# Mutating an antibody against a fungal histone deacetylase interacting domain

A lysine stands out at this site, offering a positive charge and a long, greasy stem beside a stretch of hydrophobic helix surface. It belongs to the target, a histone deacetylase interacting domain-containing protein from Basidiomycota. The binder is an antibody Fv, numbered sequentially along each chain. All structures and binding changes here are computational predictions, not observations.

Target sequence: MATLNVKDALSYLDQVKVQFAEHPDVYNRFLDIMKDFKSQTIDTPGVIERVSTLFRGHPSLIQGFNTFLPPGYRIERPAALASPAQSTG

Starting design: VH: QVQLQQPGAELVRPGASVKLSCKASGYTFTKGFMNWFKQRPDQGLEWIGRINPDKGRVHYNQKFKDKAILTVDRSSSTAYMQLSSLTSEDSAVYYCTRERIEDFFDDYLDYWGQGTSVTVSS VL: DVVMTQTPLSLPVSLGDQASISCRSSQTANPFFALLVLHWYLQKPGQSPKLLIYKTEFRKSGVPDRFSGSGSGTDFTLKISRVEAEDLGVYFCSQEFVSEVTFGGGTKLEIK

This is the structural model for those sequences.
């Protein structure tokens, strides 16, 4: 299991800010989502939906966010043709 | 320098009300939330609530919703907490403290008043 | 309901000892925020609480480097490498979730 630390969390926030330096509205929307999540105005499924939508086209940011979600919650790619029991060939 | 000035003590009778003040200086009053805490002797800190001085919006701990009323006077940079229907259970030291809101995750309480000791006595 | 559990409740030490104080949060839903909203305060005898460590590990200006904070998940630790007389008092951890601030019950650092 990954042990998250404060510097990783702050580095991710900075990564988002830098990625959208020329689109500060996107960064501000992310901050609003995170404020709602912190206050539990939205739940974990809700934050996943909003972050996935906001960061569409940015898989590294989506994957980075997954590491901060509770166990059992992830922003998933469709896997209808694959299962955990199947060989990856 | 940030300072939060509270009166040292209040002696009140059961059933009365008291209005505690917290005068802020050394920062822009509307740029920090004001939080209030209750501490009984040899016990932890109970959060009563917070007020946004800019908009006047208050968020209460449900336990204190019928006990405390938080207000501000922006012109004097003063926060107030009124405690009503006082009983001996309300005898405590009450602190005001500034919640930093400069950055997104700055929710720590970086400056505290010296506390007002409220004694409810018949 | 977030509960912050501190251990031990009382920590007797000799001056110069190392000290370690634990804080556990009952909040498991927001591991990202747990580190960023975990703060430590010291209340010296007869004084108001004062911020010591914010966001798990950052010392407030003026706090000596013998204080360090760490944590992961729901378990957080404050360490003092060499206790001095000015360090005595009650240490509190806190978190803010669901727009409510929750403090631990405190750990009294005192002389043996």
């Amino acid at each position: 299991m990954a042990t998250l630390n404060v510097k990783d969390a702050l580095s991710y926030l900075d990564q988002v800010k830098v990625q959208f330096a020329e689109h500060p509205d996107v960064y501000n929307r992310f901050l609003d989502i995170m404020k709602d999540f912190k206050s539990q105005t939205i739940d974990t499924p809700g934050v996943i939906e909003r972050v996935s939508t906001l960061f569409r086209g940015h898989p590294s940011l989506i994957q980075g966010f997954n590491t901060f979600l509770p166990p059992g919650y992830r922003i998933e790619r469709p896997a209808a043709l694959a299962s955990p029991a199947q060989s990856t060939g | 320098q940030v300072q939060l000035q509270q009166p040292g003590a209040e002696l009140v009778r059961p059933g009365a009300s008291v209005k505690l003040s917290c005068k802020a200086s050394g920062y822009t009053f509307t740029k920090g939330f004001m939080n209030w805490f209750k501490q009984r002797p040899d016990q932890g800190l109970e959060w009563i609530g917070r007020i946004n001085p800019d908009k006047g919006r208050v968020h209460y701990n449900q336990k204190f919703k019928d006990k405390a009323i938080l207000t501000v006077d922006r012109s004097s940079s003063t926060a107030y907490m009124q405690l009503s229907s006082l009983t001996s259970e309300d005898s405590a030291v009450y602190y005001c403290t500034r919640e930093r809101i400069e950055d997104f995750f700055d929710d720590y309480l970086d400056y505290w008043g010296q506390g007002t000791s409220v004694t409810v006595s018949s | 309901d977030v509960v912050m559990t501190q251990t031990p409740l009382s920590l007797p030490v000799s001056l110069g000892d190392q000290a370690s104080i634990s804080c556990r949060s009952s909040q498991t839903a927001n591991p990202f925020f747990a580190l960023l909203v975990l703060h430590w305060y010291l209340q010296k005898p007869g004084q108001s609480p004062k911020l010591l460590i914010y966001k798990t590990e950052f010392r407030k200006s003026g706090v000596p480097d013998r204080f360090s904070g760490s944590g992961s998940g729901t378990d957080f630790t404050l360490k003092i490498s060499r206790v001095e007389a000015e360090d005595l008092g009650v240490y509190f951890c806190s978190q803010e979730f669901v727009s409510e601030v929750t403090f631990g019950g405190g750990t009294k650092l005192e002389i043996k």

That lysine, target Lys38, starts in a salt bridge with heavy Asp107, while heavy Phe104 rests on target Met34 and Lys35. The light chain's CDR-L1 loop spreads over target Leu13, Met34 and Phe37, and its CDR-L2 covers target Val6. Each design is made from the running best and compared with it.

Design 1. What does heavy Phe105→Leu + light Lys60→Tyr do? Result: a predicted gain, and both mutations are carried forward. Heavy Phe105 in CDR-H3 lies against target Leu13, which the smaller leucine only grazes. Light position 60 in CDR-L2 makes no lasting target contact as either residue. The contacts do not explain the gain, and neither mutation can claim it alone.

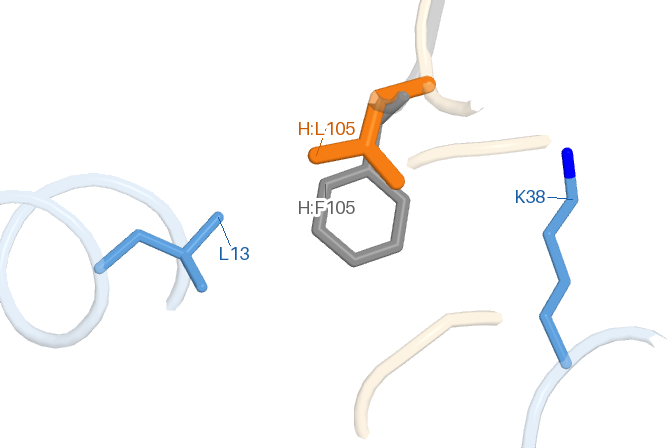
Heavy Phe105→Leu near target Leu13 and Lys38, with the old side chain gray, the new one orange and target residues blue. The close-ups each come from a single predicted structure, whose polar contacts are dashed; the text follows the consensus of the predictions, so the two can differ.

Design 2. How does light Ala29→Ser fare? Result: essentially no change in the prediction, so the running best stays. This CDR-L1 alanine skims target Phe37, Thr44 and Pro70, while serine brushes only Pro70. The added hydroxyl finds no evident partner.

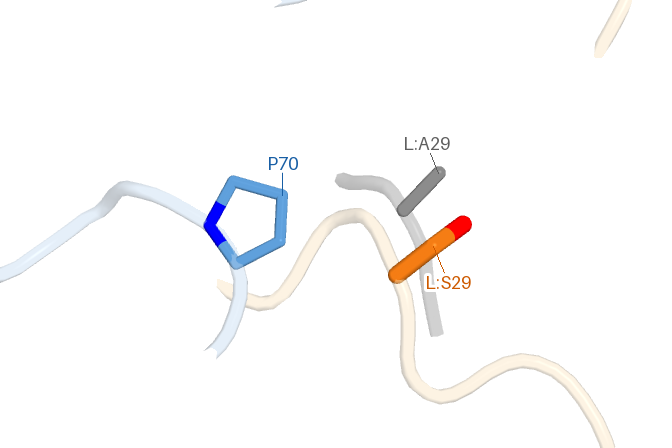
Light Ala29→Ser beside target Pro70.

Design 3. What about light Pro31→Leu + light Val98→Arg? Result: the pair is inferior by the score. Light Pro31 sits on target Leu69 and Pro70, but leucine meets target Phe37 instead. In CDR-L3, light Arg98 replaces valine's packing on target Gln40 with a backbone hydrogen bond. The binder shifts: light Phe33 reaches target Phe68, but light Asn30 leaves target Phe37, and light Phe32 leaves target Ala9 and Leu13. That lost packing may outweigh the new bond.

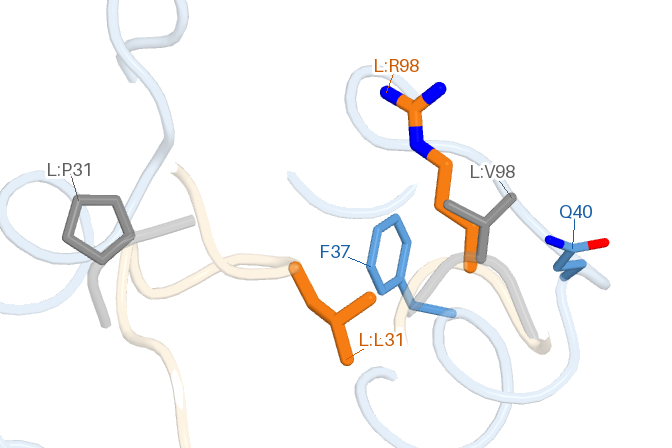
Light Pro31→Leu + light Val98→Arg with target Phe37 and Gln40, the old binder laid onto the new pose.

Design 4. Where does light Asn30→Ser + light Pro31→Leu + light Glu96→Asn land? Result: it comes out behind in the prediction. In the running best, light Asn30 rests on target Phe37, light Pro31 on target Leu69 and Pro70, and light Glu96 grazes target Lys38. The variant has no reliable pose to inspect. It shares Pro31→Leu with design 3, which raises a suspicion without settling it.

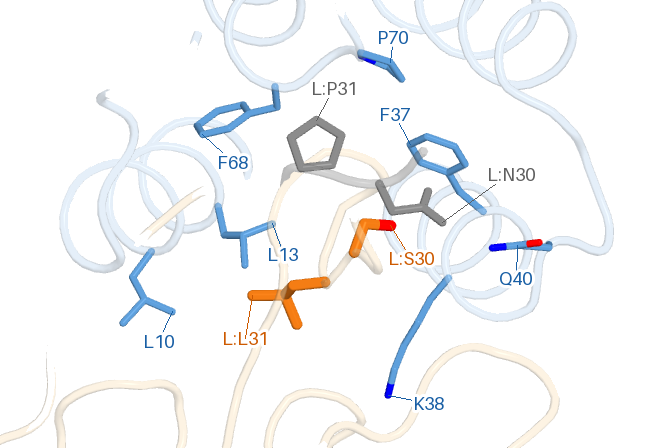
Light Pro31→Leu + light Asn30→Ser overlaid on the earlier pose, near target Phe37, Phe68 and Pro70.

Design 5. What comes of light Asn30→Leu + light Lys55→Leu + light Glu57→Ile? Result: it is expected to be a weaker binder. Light Leu30 keeps target Phe37 and adds Val47, light Ile57 keeps target Val6 and adds Lys7, and light position 55 still only grazes target Val6. Other contacts form with target Lys38 and Thr44, but light Leu35 loses target Leu4 and light Phe58 loses target Val6. The extra hydrophobic contact may come at the expense of the fit along the target's first helix.

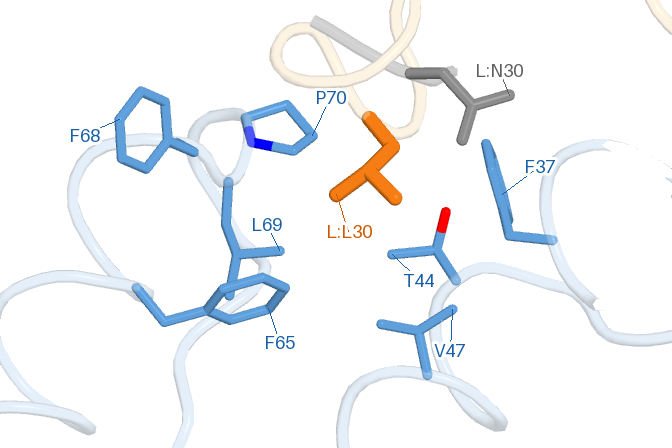
Light Asn30→Leu among target Phe37, Thr44 and Val47.

Design 6. How does the model treat heavy Leu105→Met + light Phe33→Arg + light Phe97→Ser? Result: a large predicted loss, with no dependable pose. Heavy Leu105 and light Phe97 only skim target Leu13 and Lys38, respectively, but light Phe33 nestles against target Met34, Phe37 and Lys38. Putting a positive charge on that greasy patch, next to a lysine, is a plausible cause, though it is not tested alone.

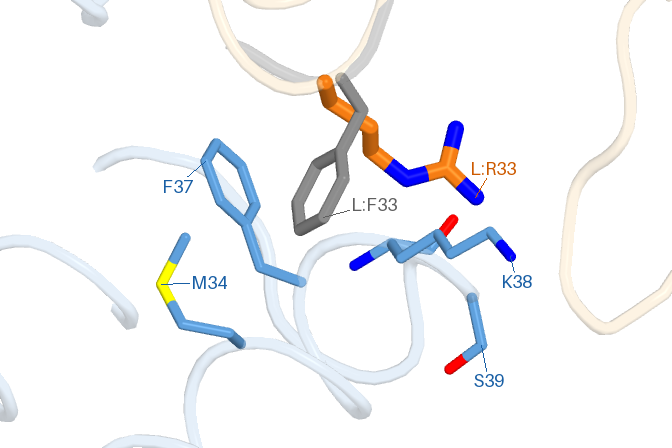
Light Phe33→Arg overlaid on the earlier pose, with target Met34, Phe37 and Lys38.

Design 7. What happens with light Leu35→Phe + light Thr56→Ile? Result: it is less likely to bind, by the model. Light Leu35 fits against target Leu4, Asn5 and Val6, and light Thr56 also touches that valine. Both replacements are bulkier and might crowd this corner, but the model cannot place the variant with confidence.

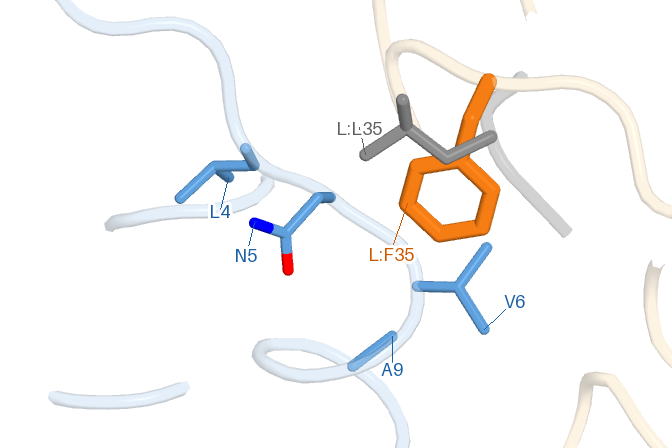
Light Leu35→Phe near target Leu4, Asn5 and Val6.

Design 8. What is the effect of light Pro31→Gly? Result: it is about level by the score and is not kept. Glycine trades proline's packing for faint contact with target Phe68, Leu69 and Pro70, and the binder moves. Heavy Phe33 reaches target Lys35 and Lys38, and heavy Arg50 hydrogen-bonds to the backbone of target Lys38. These gains may offset losing the heavy Asp107 salt bridge and some CDR-L1 packing on target Phe37 and Ala9.

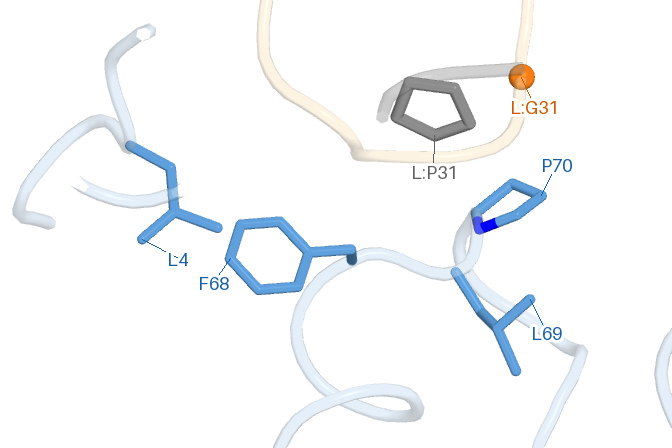
Light Pro31→Gly with target Phe68, Leu69 and Pro70.

Design 9. How about heavy Phe104→Pro + light Leu35→Ile + light Glu57→Arg? Result: it is inferior by the score, and its pose is uncertain. In the running best, heavy Phe104 spans target Leu31, Met34, Lys35 and Lys38, with a backbone hydrogen bond to Lys38. Proline lacks that reach and constrains the loop. The light mutations also alter residues touching target Val6, so the loss could arise in either place.

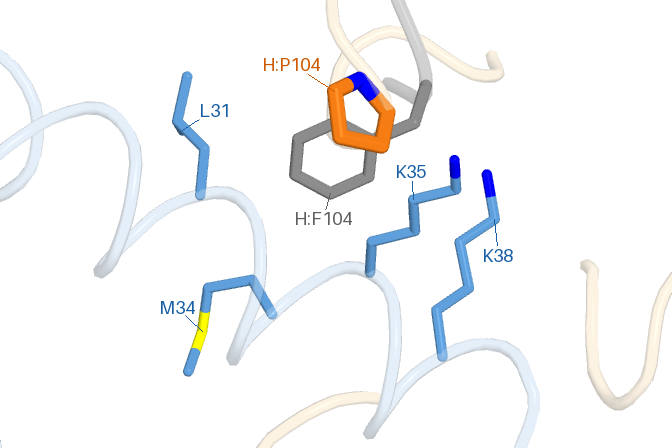
Heavy Phe104→Pro with target Leu31, Met34, Lys35 and Lys38.

Design 10. What does heavy Phe104→Tyr + light Asn30→Leu bring? Result: it comes out far behind in the prediction, without a trustworthy pose. Tyrosine adds a hydroxyl that may be hard to accommodate where the ring meets target Leu31 and Met34. However, light Leu30, replacing the asparagine on target Phe37, also appears in design 5, so tyrosine cannot take all the blame.

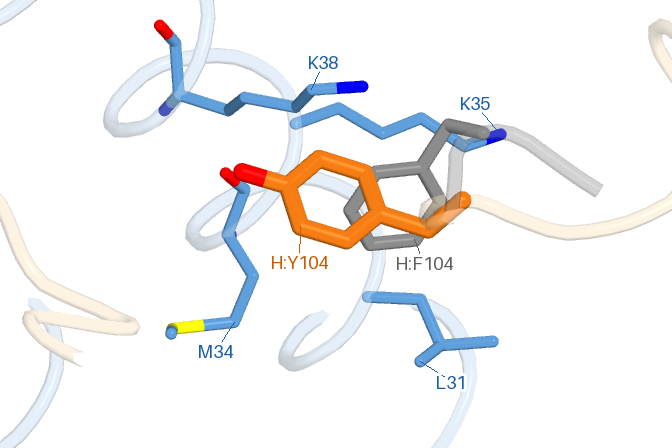
Heavy Phe104→Tyr overlaid on the earlier pose, with target Leu31, Met34, Lys35 and Lys38.

Design 11. How does light Asn30→His + light Phe33→Ser compare? Result: it is much less likely to bind, by the model. Both original residues touch target Phe37, and light Phe33 also covers target Met34 and Lys38. No convincing pose emerges, but a small polar serine would probably leave that patch bare. Histidine's share is unknown.

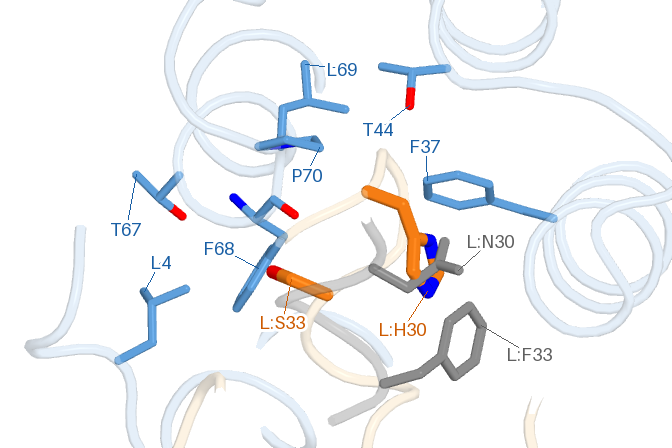
Light Phe33→Ser + light Asn30→His overlaid on the earlier pose, near target Phe37, Thr44 and Phe68.

Design 12. What follows from light Asn30→Ser + light Phe33→Leu + light Val98→Arg? Result: it is expected to be a stronger binder and becomes the running best. Light Ser30 stays on target Phe37, and light Leu33 retains target Met34, Phe37 and Lys38, suggesting that this position needs a hydrophobic side chain but not necessarily a ring. Light Arg98 keeps valine's packing on target Gln40, adds a hydrogen bond to it, and bonds backbone to backbone with target Lys38. Light Glu96 and Phe97 also settle against that lysine. Ser30 and Arg98 each appeared in an earlier losing design, so the credit goes to the combination.

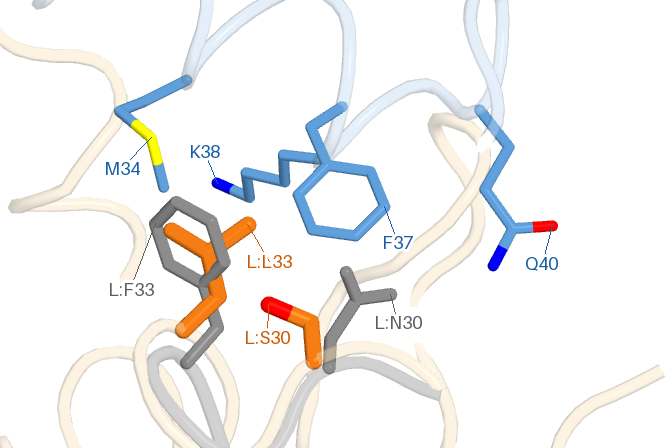
Light Phe33→Leu + light Asn30→Ser with target Met34, Phe37, Lys38 and Gln40.

Design 13. Where does light Leu35→Tyr + light Phe58→Gln + light Phe97→Tyr end up? Result: it is far inferior by the score. All three positions lose steady contact: light 35 with target Asn5 and Val6, light 58 with target Val6 and Leu10, and light 97 with target Lys38. The binder slides to form other contacts, pulling light Ser30 off target Phe37 and light Phe32 off target Ala9 and Leu13. These more polar side chains seem a poor match for the surfaces they should cover.

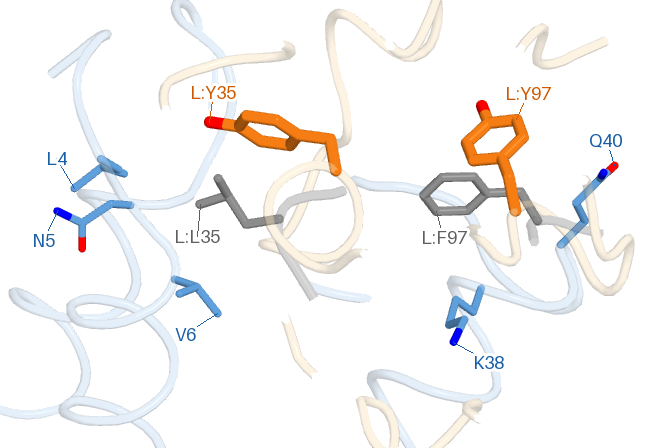
Light Leu35→Tyr + light Phe97→Tyr with target Asn5, Val6 and Lys38.

Design 14. What does light Ala29→Val change? Result: it is more likely to bind, by the model, and valine is carried forward. Like alanine, it only skims target Phe37, Thr44 and Pro70, while light Pro31 loses its packing on target Pro70. The gain belongs to this mutation, but the contacts do not account for it. Perhaps the branched side chain steadies the loop.

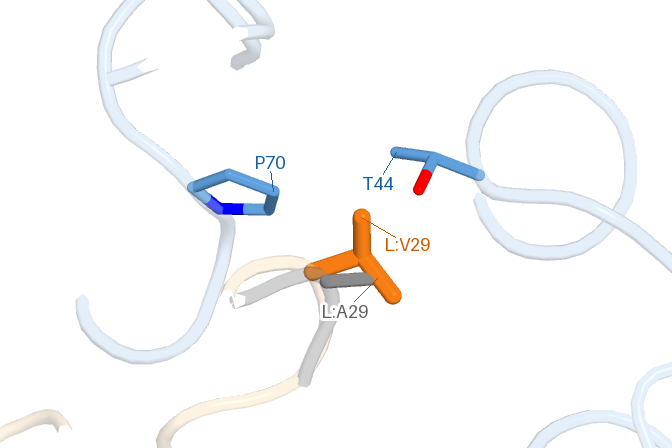
Light Ala29→Val with target Thr44 and Pro70.

Design 15. What about heavy Asn52→Asp + light Glu96→Asn + light Ser99→Leu? Result: a large predicted loss. Heavy position 52 in CDR-H2 has no steady target contact either way. Light Asn96 gives up glutamate's charge and most of its contact with target Lys38. Light Leu99 presses on target Ser39, which serine only brushed, and light Phe97 reaches target Gln40, but light Arg98 loses its hydrogen bond to that glutamine. The new packing appears a poor trade.

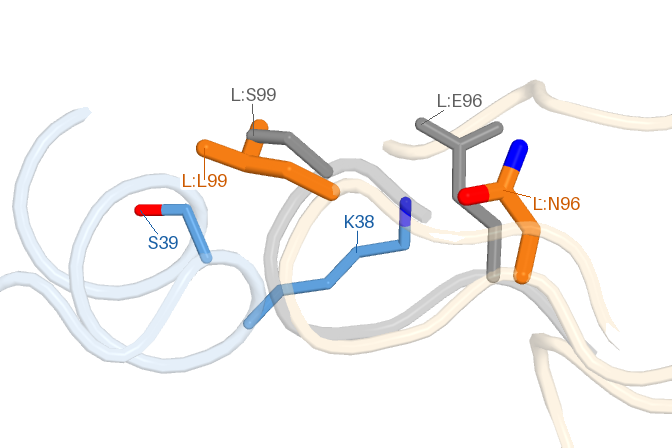
Light Glu96→Asn + light Ser99→Leu with target Lys38 and Ser39.

Design 16. How does light Phe97→Gly + light Ser99→Leu fare? Result: it is expected to be a much weaker binder. Glycine removes the ring lying on target Lys38, and light Leu99 moves onto target Gln40. The pose changes and new polar contacts form, including a salt bridge from heavy Glu99 to target Lys38. Yet heavy Phe104 loses its backbone bond to that lysine, light Leu33 no longer lies against it, and light Ser30 leaves target Phe37. Disrupted packing around the lysine probably outweighs the additions.

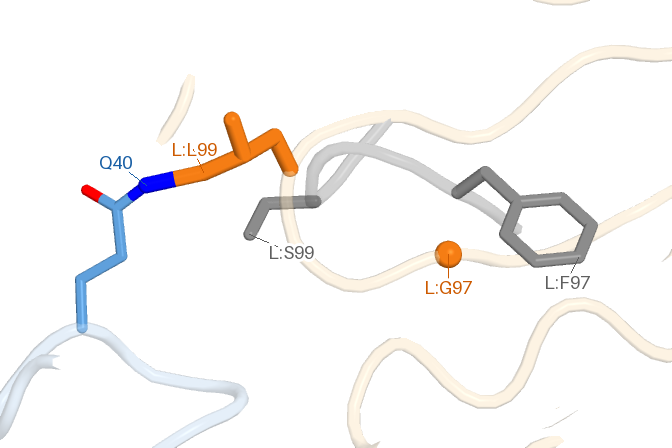
Light Phe97→Gly + light Ser99→Leu near target Gln40, the old binder laid onto the new pose.

Design 17. What is the effect of light Glu57→Ala? Result: it comes out far behind in the prediction. Glutamate rests on target Val6, which alanine hardly reaches. Light Thr56 also loses that valine, and light Arg98 loses its hydrogen bond to target Gln40. Glutamate may help seat the whole binder. Size alone may not be enough, since isoleucine and arginine here also appear in losing designs, albeit with other mutations.

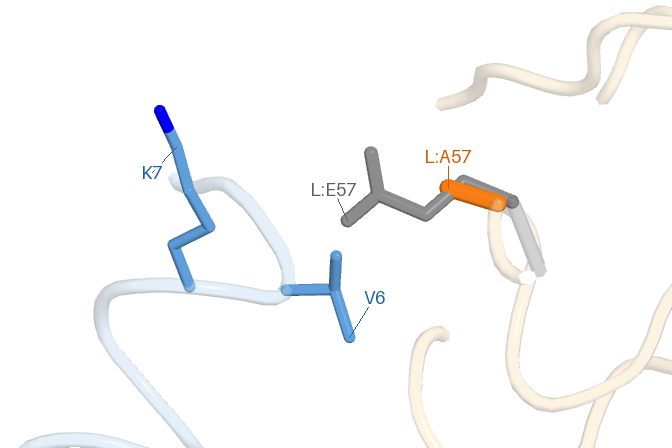
Light Glu57→Ala with target Val6 and Lys7.

Design 18. How does light Pro31→Leu do by itself? Result: a predicted loss, so proline stays. Proline now only grazes target Leu4, Phe68 and Pro70, and leucine brushes just Phe68. This agrees with designs 3 and 4. Because glycine was tolerated earlier, leucine's bulk is a likelier problem than the loss of proline's rigidity.

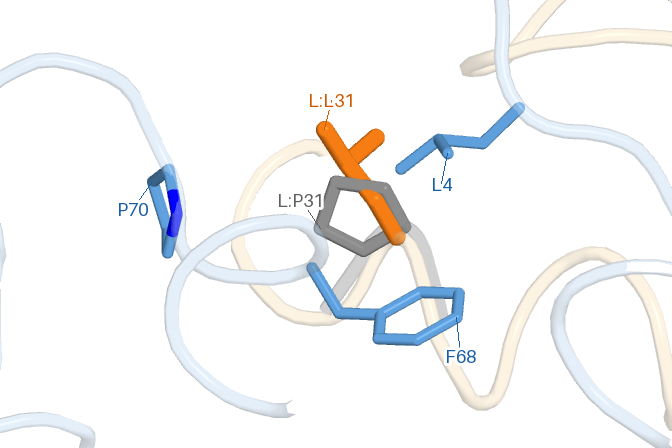
Light Pro31→Leu with target Leu4, Phe68 and Pro70.

The overall best is design 14, carrying heavy Phe105→Leu + light Ala29→Val + light Asn30→Ser + light Phe33→Leu + light Lys60→Tyr + light Val98→Arg. It is far superior to the start by the score, though its predicted interface is only moderately confident.

Final design: VH: QVQLQQPGAELVRPGASVKLSCKASGYTFTKGFMNWFKQRPDQGLEWIGRINPDKGRVHYNQKFKDKAILTVDRSSSTAYMQLSSLTSEDSAVYYCTRERIEDFLDDYLDYWGQGTSVTVSS VL: DVVMTQTPLSLPVSLGDQASISCRSSQTVSPFLALLVLHWYLQKPGQSPKLLIYKTEFRYSGVPDRFSGSGSGTDFTLKISRVEAEDLGVYFCSQEFRSEVTFGGGTKLEIK

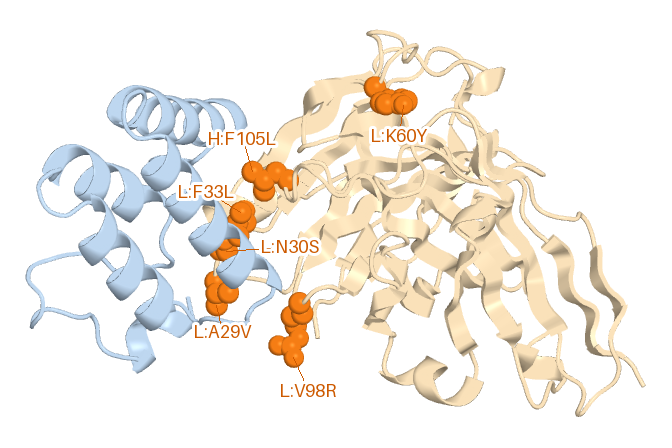
The final complex, with the target pale blue, the binder pale orange and side chains that differ from the start shown as orange spheres.

What does this target want from a binder? The predictions favor surrounding target Lys38 with heavy Asp107 for the salt bridge, heavy Phe104 and light Phe97 for aromatic packing, and light Glu96 alongside. Light Arg98 adds hydrogen bonds to that lysine's backbone and to target Gln40. Along the helices, they favor hydrophobic cover: light Phe32 on target Ala9, Tyr12, Leu13, Met34 and Phe68, light Leu33 on target Met34, and light Leu35, Leu36 and Phe58 around target Val6 and Leu10. They also favor a small serine at light 30 against target Phe37, valine at light 29 and glutamate at light 57.

The clearest things to avoid, each tested alone, are alanine at light 57 and leucine at light 31. More tentatively, since the mutations came in groups, the predictions disfavor polar or charged residues at light 33, rings at light 35, leucine at light 30 or 99, and replacing heavy Phe104, light Glu96 or light Phe97.